Designing an antibody Fv against a bacterial RAMA domain-containing protein

The surface this Fv covers on its target, a bacterial RAMA domain-containing protein, is mostly loop. It includes a serine- and proline-bearing stretch, the leucine at the end of a helix, and a tyrosine and a tryptophan. Everything said here about structures and binding comes from computational prediction, with nothing measured.

Target: MAKKSKKFDLTHLVHAGYVKEGQPLYFVSDPSKTCVVTKHPSGEYKVSTDGKQLVTVHAFAQTCLGTEPPDHASKWLRTAENKTLYELWHAEEEESLAA

Starting Fv: VH: QVQLVQSGAEVKKPGASVKVSCKAFGYTFTEYAIHWVRQAPGQGLEWVGWIFPKNGLTKYAQKFQGRVTMTRDTSISTAYMELSRLRSDDTAVYYCARLLPGTTYNALAVWGQGTMVTVSS VL: DIQMTQSPSSVSASVGDRVTIACRASQDVSKYLNWYQQRPGKAPQLLIYAASKLQSGVPSRFSGSGSGTDFTLTINSLQPEDFATYYCQQGLYEPFTFGGGTKLEIK

The two are predicted to dock like this:
Amino acid sequence: MAKKSKKFDLTHLVHAGYVKEGQPLYFVSDPSKTCVVTKHPSGEYKVSTDGKQLVTVHAFAQTCLGTEPPDHASKWLRTAENKTLYELWHAEEEESLAA
Amino acid sequence: QVQLVQSGAEVKKPGASVKVSCKAFGYTFTEYAIHWVRQAPGQGLEWVGWIFPKNGLTKYAQKFQGRVTMTRDTSISTAYMELSRLRSDDTAVYYCARLLPGTTYNALAVWGQGTMVTVSS
Amino acid sequence: DIQMTQSPSSVSASVGDRVTIACRASQDVSKYLNWYQQRPGKAPQLLIYAASKLQSGVPSRFSGSGSGTDFTLTINSLQPEDFATYYCQQGLYEPFTFGGGTKLEIK
Repeated sequence: MAKKSKKFDLTHLVHAGYVKEGQPLYFVSDPSKTCVVTKHPSGEYKVSTDGKQLVTVHAFAQTCLGTEPPDHASKWLRTAENKTLYELWHAEEEESLAA
Repeated sequence: QVQLVQSGAEVKKPGASVKVSCKAFGYTFTEYAIHWVRQAPGQGLEWVGWIFPKNGLTKYAQKFQGRVTMTRDTSISTAYMELSRLRSDDTAVYYCARLLPGTTYNALAVWGQGTMVTVSS
Repeated sequence: DIQMTQSPSSVSASVGDRVTIACRASQDVSKYLNWYQQRPGKAPQLLIYAASKLQSGVPSRFSGSGSGTDFTLTINSLQPEDFATYYCQQGLYEPFTFGGGTKLEIK
């Protein structure tokens, strides 16, 4: 039986309704650096800038930063509503634990 | 040449609002965020926020949340910052600025000339 | 918010001197540290970005160093046009924050 994950999982955030396929995400300190939540053929969700090559949230954050992300990579992408993936992940964890 | 040109000085009373403009020249306005930074007389620099002209996204420093509104008009390559419910401690020079392109360090490479806003009774 | 502390707040020096200005961040900002020069009545101008990279047009007598929390701006062989106020700024975490400034005055 699958247990609730304590690790960041973009696919789970999509399934839980915190982000959706086709949703743009923005690098937190430079909104010109944008990616789109995209379904991989495996059924997982990743991000893409061109609709063809899919990369992890970590890989995209690393590209935007030009170096290994300090802190967790999910802190470096945000929604149009100014919520980081880190904030969404922890909000999801709080709701899951309360259920 | 890349240039940001701001509107002229303003004198306001407490409780009023002010709207400062920043017109961009020499680059594609929609591709870079415009940052706003202020400086009270004899004081240091304080970041107010940014607007991304392509889609109107904004981010404000918490201190200004609820009092500042940043907008833009892409047809004239102009960004605006409006500050409401002015207080005497809002007296400052307000700058618009644009990031250094091609890097990730959020350095402000191009600055407007500044707009002095004086709030006094 | 990340606090940026500059020291000294002012320094008096003579043309030809070497001056060192310190900047400390309250949290690790990696190399995301930028330096600005502001002459009286003028807008700030970008001097150094990424802790140590000179902006185009900046004389080589300016140099920057540091990473993490402790950063230094050095001006070798001070010139008359260098008497200004200098600000550090961290560019890693919003809100972007500036040091309180260091005013460089002629002795």

Numbering is sequential along each chain, and binder residues are marked VH or VL. Each variant is built on the best design so far, the incumbent, and compared with it.

1. It seems that L to P at VH position 57, placed in the incumbent, is very unfavorable to predicted binding. This CDR-H2 leucine rests against target Y26 and A80, and with proline no reliable complex emerges. Proline has less reach and restricts the backbone, and either could be the problem. Leucine stays.

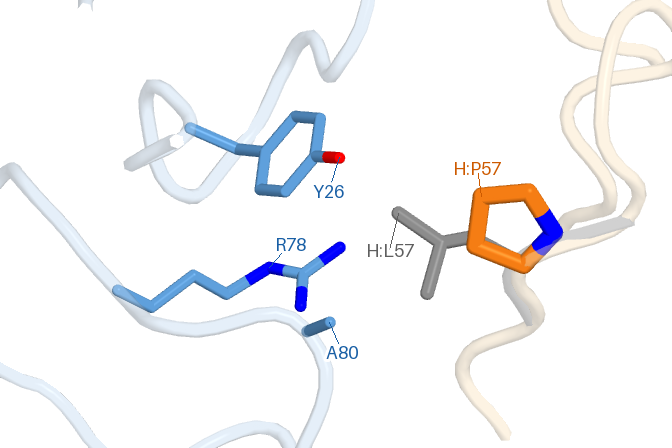
L to P at VH 57, overlaid on the incumbent's pose, with the old side chain gray, the new one orange, and target Y26, R78 and A80 blue. Dashes in these pictures mark polar contacts in a single prediction; only those that persist from model to model count as bonds in the text.

2. Predicted effect on affinity of L to T at VH position 57 with Y to V at VL position 93: strongly detrimental. The leucine lies on target Y26 and A80, while the CDR-L3 tyrosine hydrogen-bonds to target D71 and leans on W76. The variant has no convincing placement, and this pair alone cannot show which swap is responsible. Neither is kept.

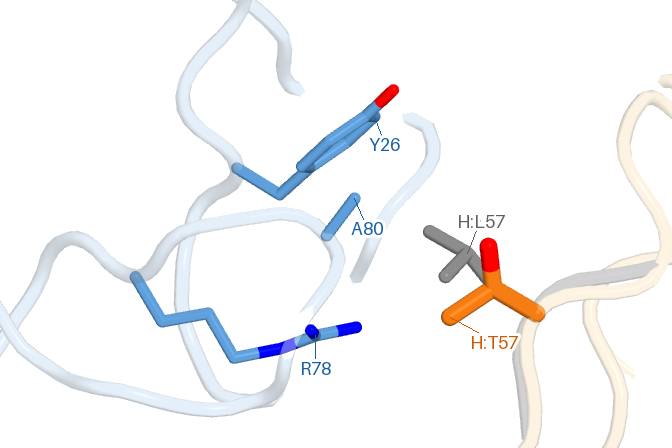
L to T at VH 57, overlaid on the incumbent's pose, near target Y26, R78 and A80.

3. T to D at VH position 104 may make the Fv a much weaker binder than the incumbent, as modelled. This CDR-H3 threonine touches target C64 and L65 and hydrogen-bonds to the L65 backbone. Aspartate gives no trustworthy pose and is dropped. A helix end typically exposes carbonyl oxygens, which would plausibly repel a carboxylate.

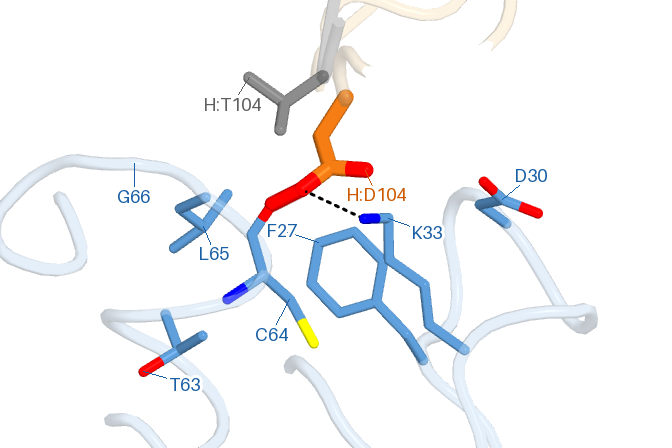
T to D at VH 104, with target residues including K33, C64, L65 and G66.

4. L to V at VL position 92 appears very unfavorable to predicted binding. The CDR-L3 leucine sits against target P70 and W76, whereas the valine variant cannot be placed with confidence. Valine is also hydrophobic, so its shorter reach or its branching next to the backbone is the likelier cause. The incumbent stands.

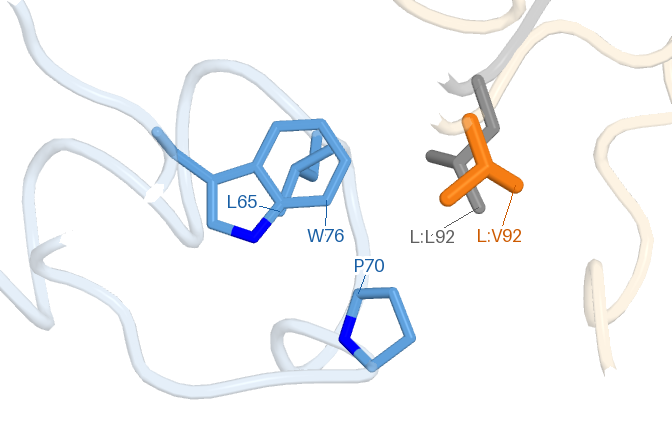
L to V at VL 92, beside target L65, P70 and W76.

5. The expected effect on affinity of A to L at VH position 33 is severely detrimental. This CDR-H1 alanine makes no consistent contact with the target, and leucine yields no dependable complex, so contacts don't explain the loss. Crowding is one possibility. Alanine stays.

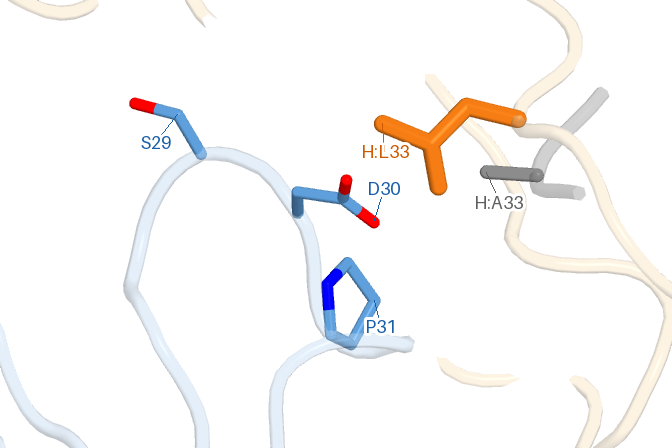
A to L at VH 33, near target S29, D30 and P31.

6. L to T at VH position 57, on its own, is predicted to leave the Fv far less potent at binding. With the leucine gone from target Y26 and A80, the pose is again uncertain, so this swap could account for variant 2 by itself. The proline and threonine results together suggest that this patch needs a longer nonpolar side chain. The swap is discarded.

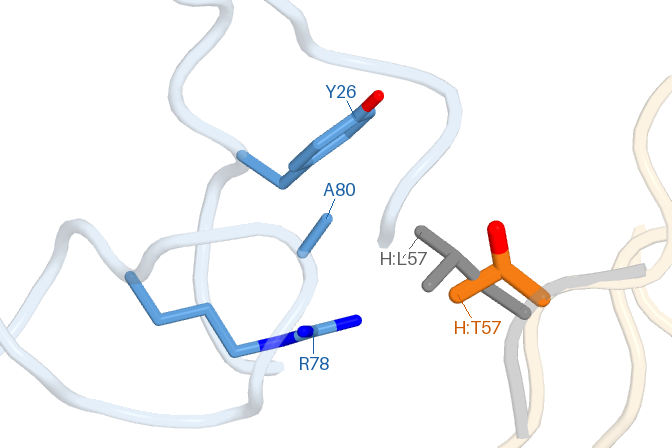
L to T at VH 57, superposed on the incumbent's pose, with target Y26, R78 and A80.

7. It seems that E to P at VL position 94 is highly favorable to predicted binding. The CDR-L3 glutamate only grazes target V28 and S29, while proline settles against them. It probably helps by removing a charge beside the valine and stiffening the loop. Elsewhere, backbone hydrogen bonds form from VH T58 to target R78 and from VL L92 to target S29, and VH N106 trades its hydrogen bond to that serine for packing. VH T104 loses its contact with target C64 and its bond to L65. This variant becomes the incumbent.

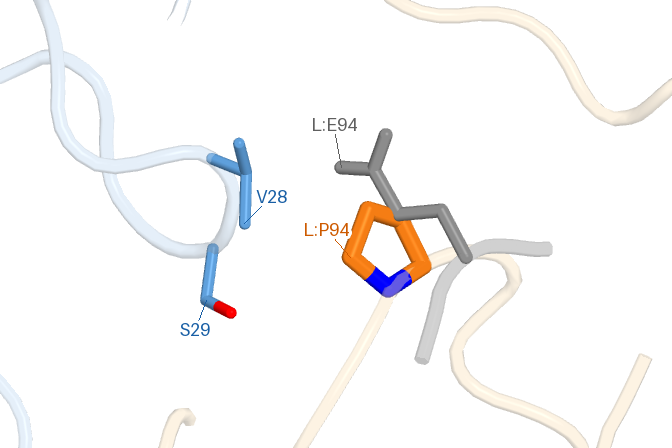
E to P at VL 94, beside target V28 and S29.

8. Computed effect on affinity of L to H at VL position 92 with F to E at VL position 96: strongly detrimental. The leucine side chain meets target W76, and the phenylalanine covers target S29. No reliable pose survives, perhaps because polar groups are costly to bury there, though the two effects cannot be separated. Both swaps are dropped.

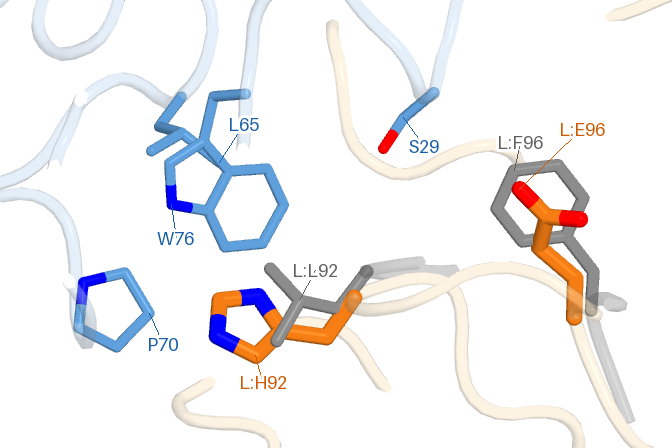
L to H at VL 92 and F to E at VL 96, overlaid on the incumbent's pose, with target S29, L65, P70 and W76.

9. T to H at VH position 104 may render the Fv a more potent binder, according to the prediction. In the incumbent, threonine touches only target L65. Histidine keeps that contact, extends to target G66 and hydrogen-bonds to the C64 backbone, although VH N106 comes off target S29. The ring likely offers a donor that can reach the helix end. Histidine is carried forward.

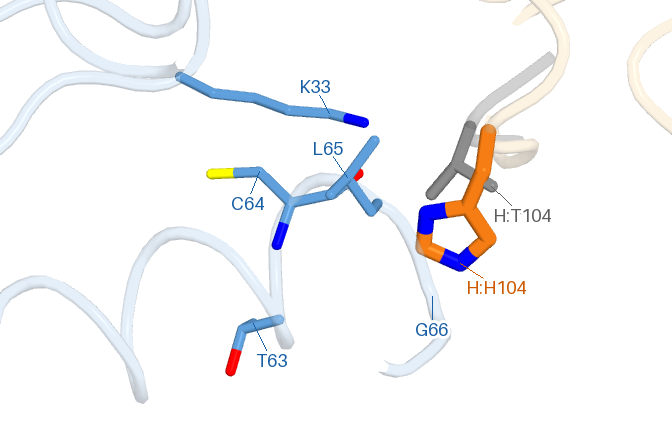
T to H at VH 104, with target K33 and T63 through G66.

10. L to I at VL position 92 looks unfavorable to modelled binding. Isoleucine preserves the backbone hydrogen bond to target S29 and the contact with W76, and even adds target L65, so the contacts don't explain the decline. As with valine, branching near the backbone may fit poorly. Leucine remains.

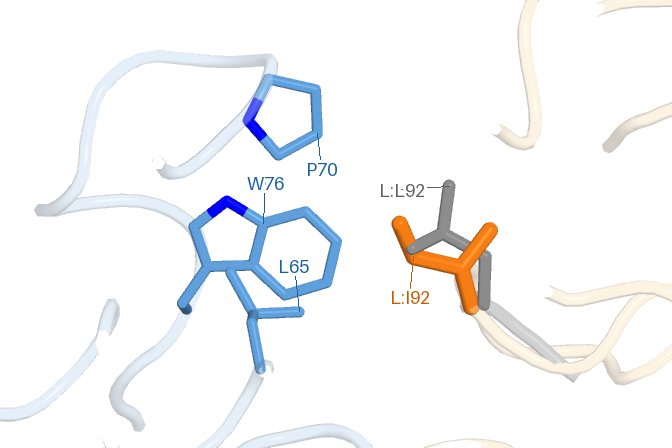
L to I at VL 92, beside target L65, P70 and W76.

11. Expected effect on affinity of F to Y at VL position 96: heavily detrimental. Phenylalanine lies against target S29, and adding just a hydroxyl leaves no credible complex. There may be neither room nor a hydrogen-bond partner at the ring's tip. The incumbent is unchanged.

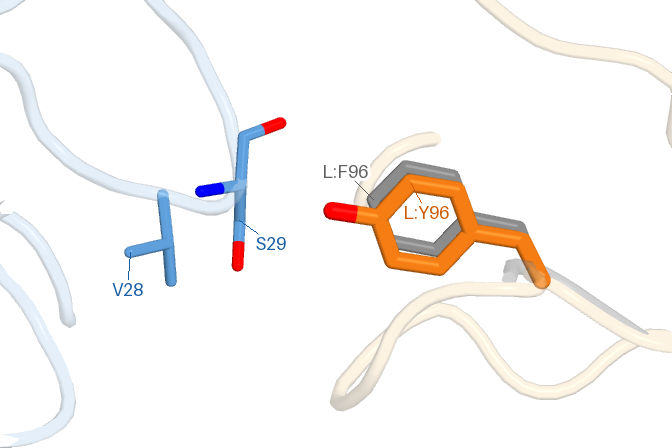
F to Y at VL 96, overlaid on the incumbent's pose, near target V28 and S29.

12. E to G at VH position 31 with A to L at VH position 33 is predicted to make the Fv a far weaker binder. The glutamate merely brushes target S32, while the alanine by now rests on target P31. The variant finds no secure pose and is set aside. Crowding by leucine would agree with variant 5, but glycine could also loosen CDR-H1.

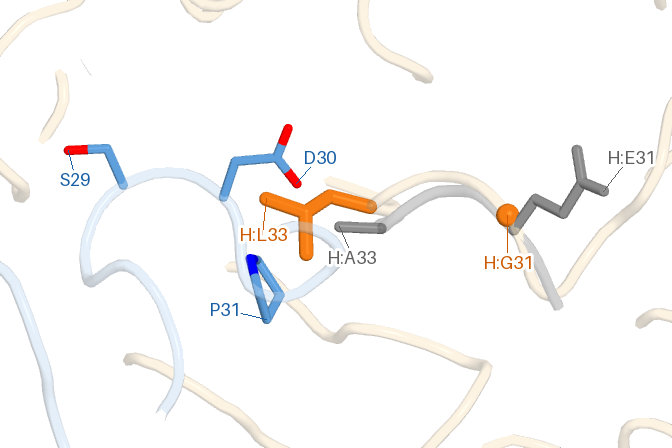
E to G at VH 31 and A to L at VH 33, overlaid on the incumbent's pose, with target S29, D30 and P31.

13. It seems that F to N at VH position 52 is very unfavorable to computed binding. This CDR-H2 ring lies over target P31 and S32, and asparagine gives no well-defined complex. Aromatic faces pair well with proline rings, which a small polar amide probably cannot imitate. Phenylalanine stays.

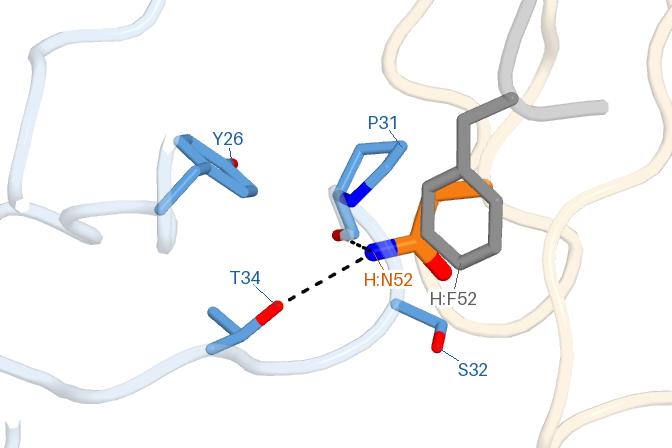
F to N at VH 52, with target Y26, P31, S32 and T34.

14. Predicted effect on affinity of Y to F at VL position 32 with Y to A at VL position 93: beneficial. In CDR-L1, phenylalanine gives up the tyrosine's hydrogen bond to the target L65 backbone, but still touches L65 and now reaches T67. The alanine loses target V28 and keeps W76, and neighboring VL L92 picks up target P70. Trimming the side chains may let VL seat more closely, but neither swap can be credited alone. Both enter the incumbent.

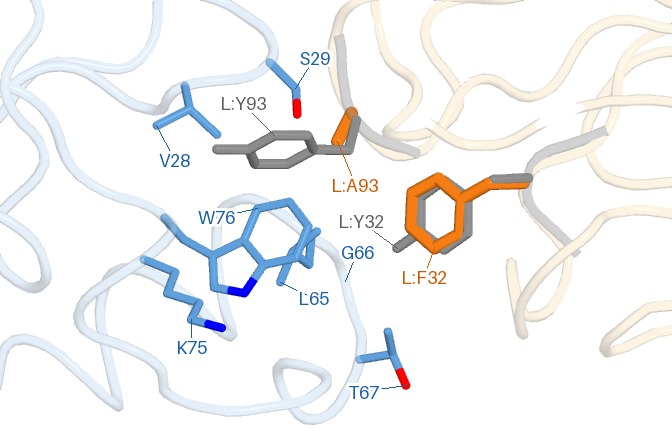
Y to F at VL 32 and Y to A at VL 93, with target residues including V28, L65, T67 and W76.

15. H to I at VH position 104 may leave the Fv much less potent at binding, as modelled. Histidine bonds to the target C64 backbone and fits against L65 and G66, whereas isoleucine only skims these and target K33. VL F32 also loses target T67, and VL L92 loses target P70. Nonpolar bulk apparently cannot replace a flat ring with a hydrogen-bond donor, and histidine is retained.

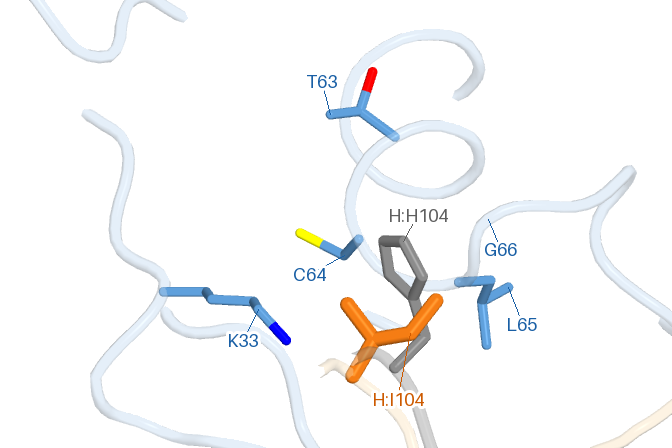
H to I at VH 104, with target K33 and T63 through G66.

16. E to H at VH position 31 with T to D at VH position 103 appears very unfavorable to predicted binding. The original residues make only glancing contact with target S32 and K33, respectively, and the variant has no reliable pose. Such light contacts don't explain the loss or single out either swap. Neither is adopted.

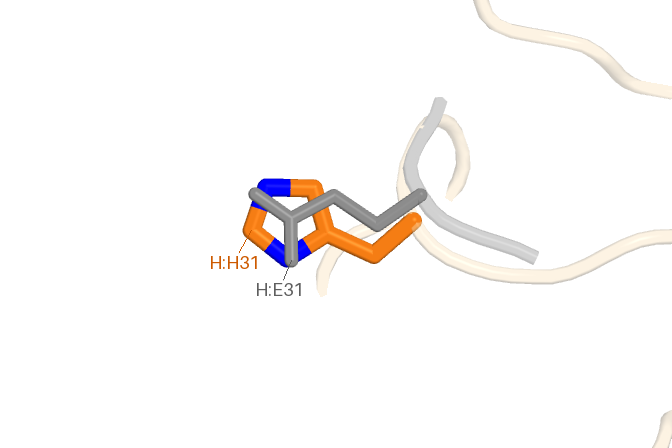
E to H at VH 31, overlaid on the incumbent's pose, with no target residue close enough to draw.

The best design overall is variant 14, which is predicted to bind far better than the start and has a confidently modelled interface. It carries T to H at VH position 104, Y to F at VL position 32, Y to A at VL position 93 and E to P at VL position 94.

Final Fv: VH: QVQLVQSGAEVKKPGASVKVSCKAFGYTFTEYAIHWVRQAPGQGLEWVGWIFPKNGLTKYAQKFQGRVTMTRDTSISTAYMELSRLRSDDTAVYYCARLLPGTHYNALAVWGQGTMVTVSS VL: DIQMTQSPSSVSASVGDRVTIACRASQDVSKFLNWYQQRPGKAPQLLIYAASKLQSGVPSRFSGSGSGTDFTLTINSLQPEDFATYYCQQGLAPPFTFGGGTKLEIK

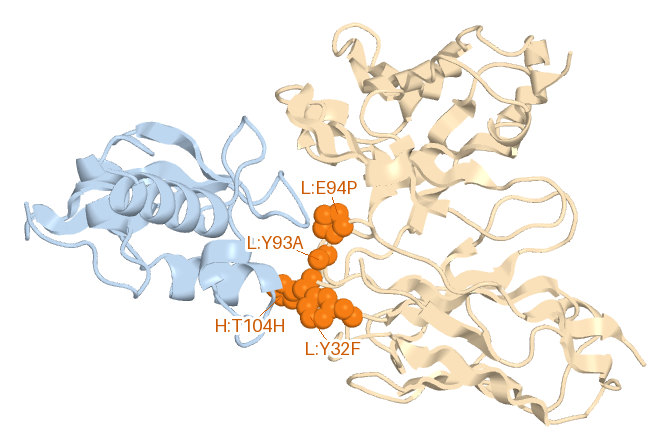
The whole final complex, with the target pale blue, the binder pale orange and the side chains that differ from the start as orange spheres.

The predictions favor close-fitting, mostly nonpolar side chains around the target loop from V28 to S32. VL P94 and VL F96 cover its beginning, while the aromatic VH W50 and VH F52 and the small VH A33 surround target P31. Leucine is the preferred side chain among those tried at VH 57, against target Y26 and A80, and at VL 92, against target P70 and W76. Backbone hydrogen bonds from VH T58 to target R78 and from VL L92 to target S29 accompany this packing. At the helix end around target L65, the predictions favor a hydrogen-bonding histidine at VH 104. They also favor phenylalanine at VL 32 together with alanine at VL 93, which are supported only as a pair.

The same predictions argue against aspartate or isoleucine at VH 104, proline or threonine at VH 57, and valine or isoleucine at VL 92. They also discourage leucine's bulk at VH 33, a small polar replacement for the ring at VH 52, and an added hydroxyl at VL 96.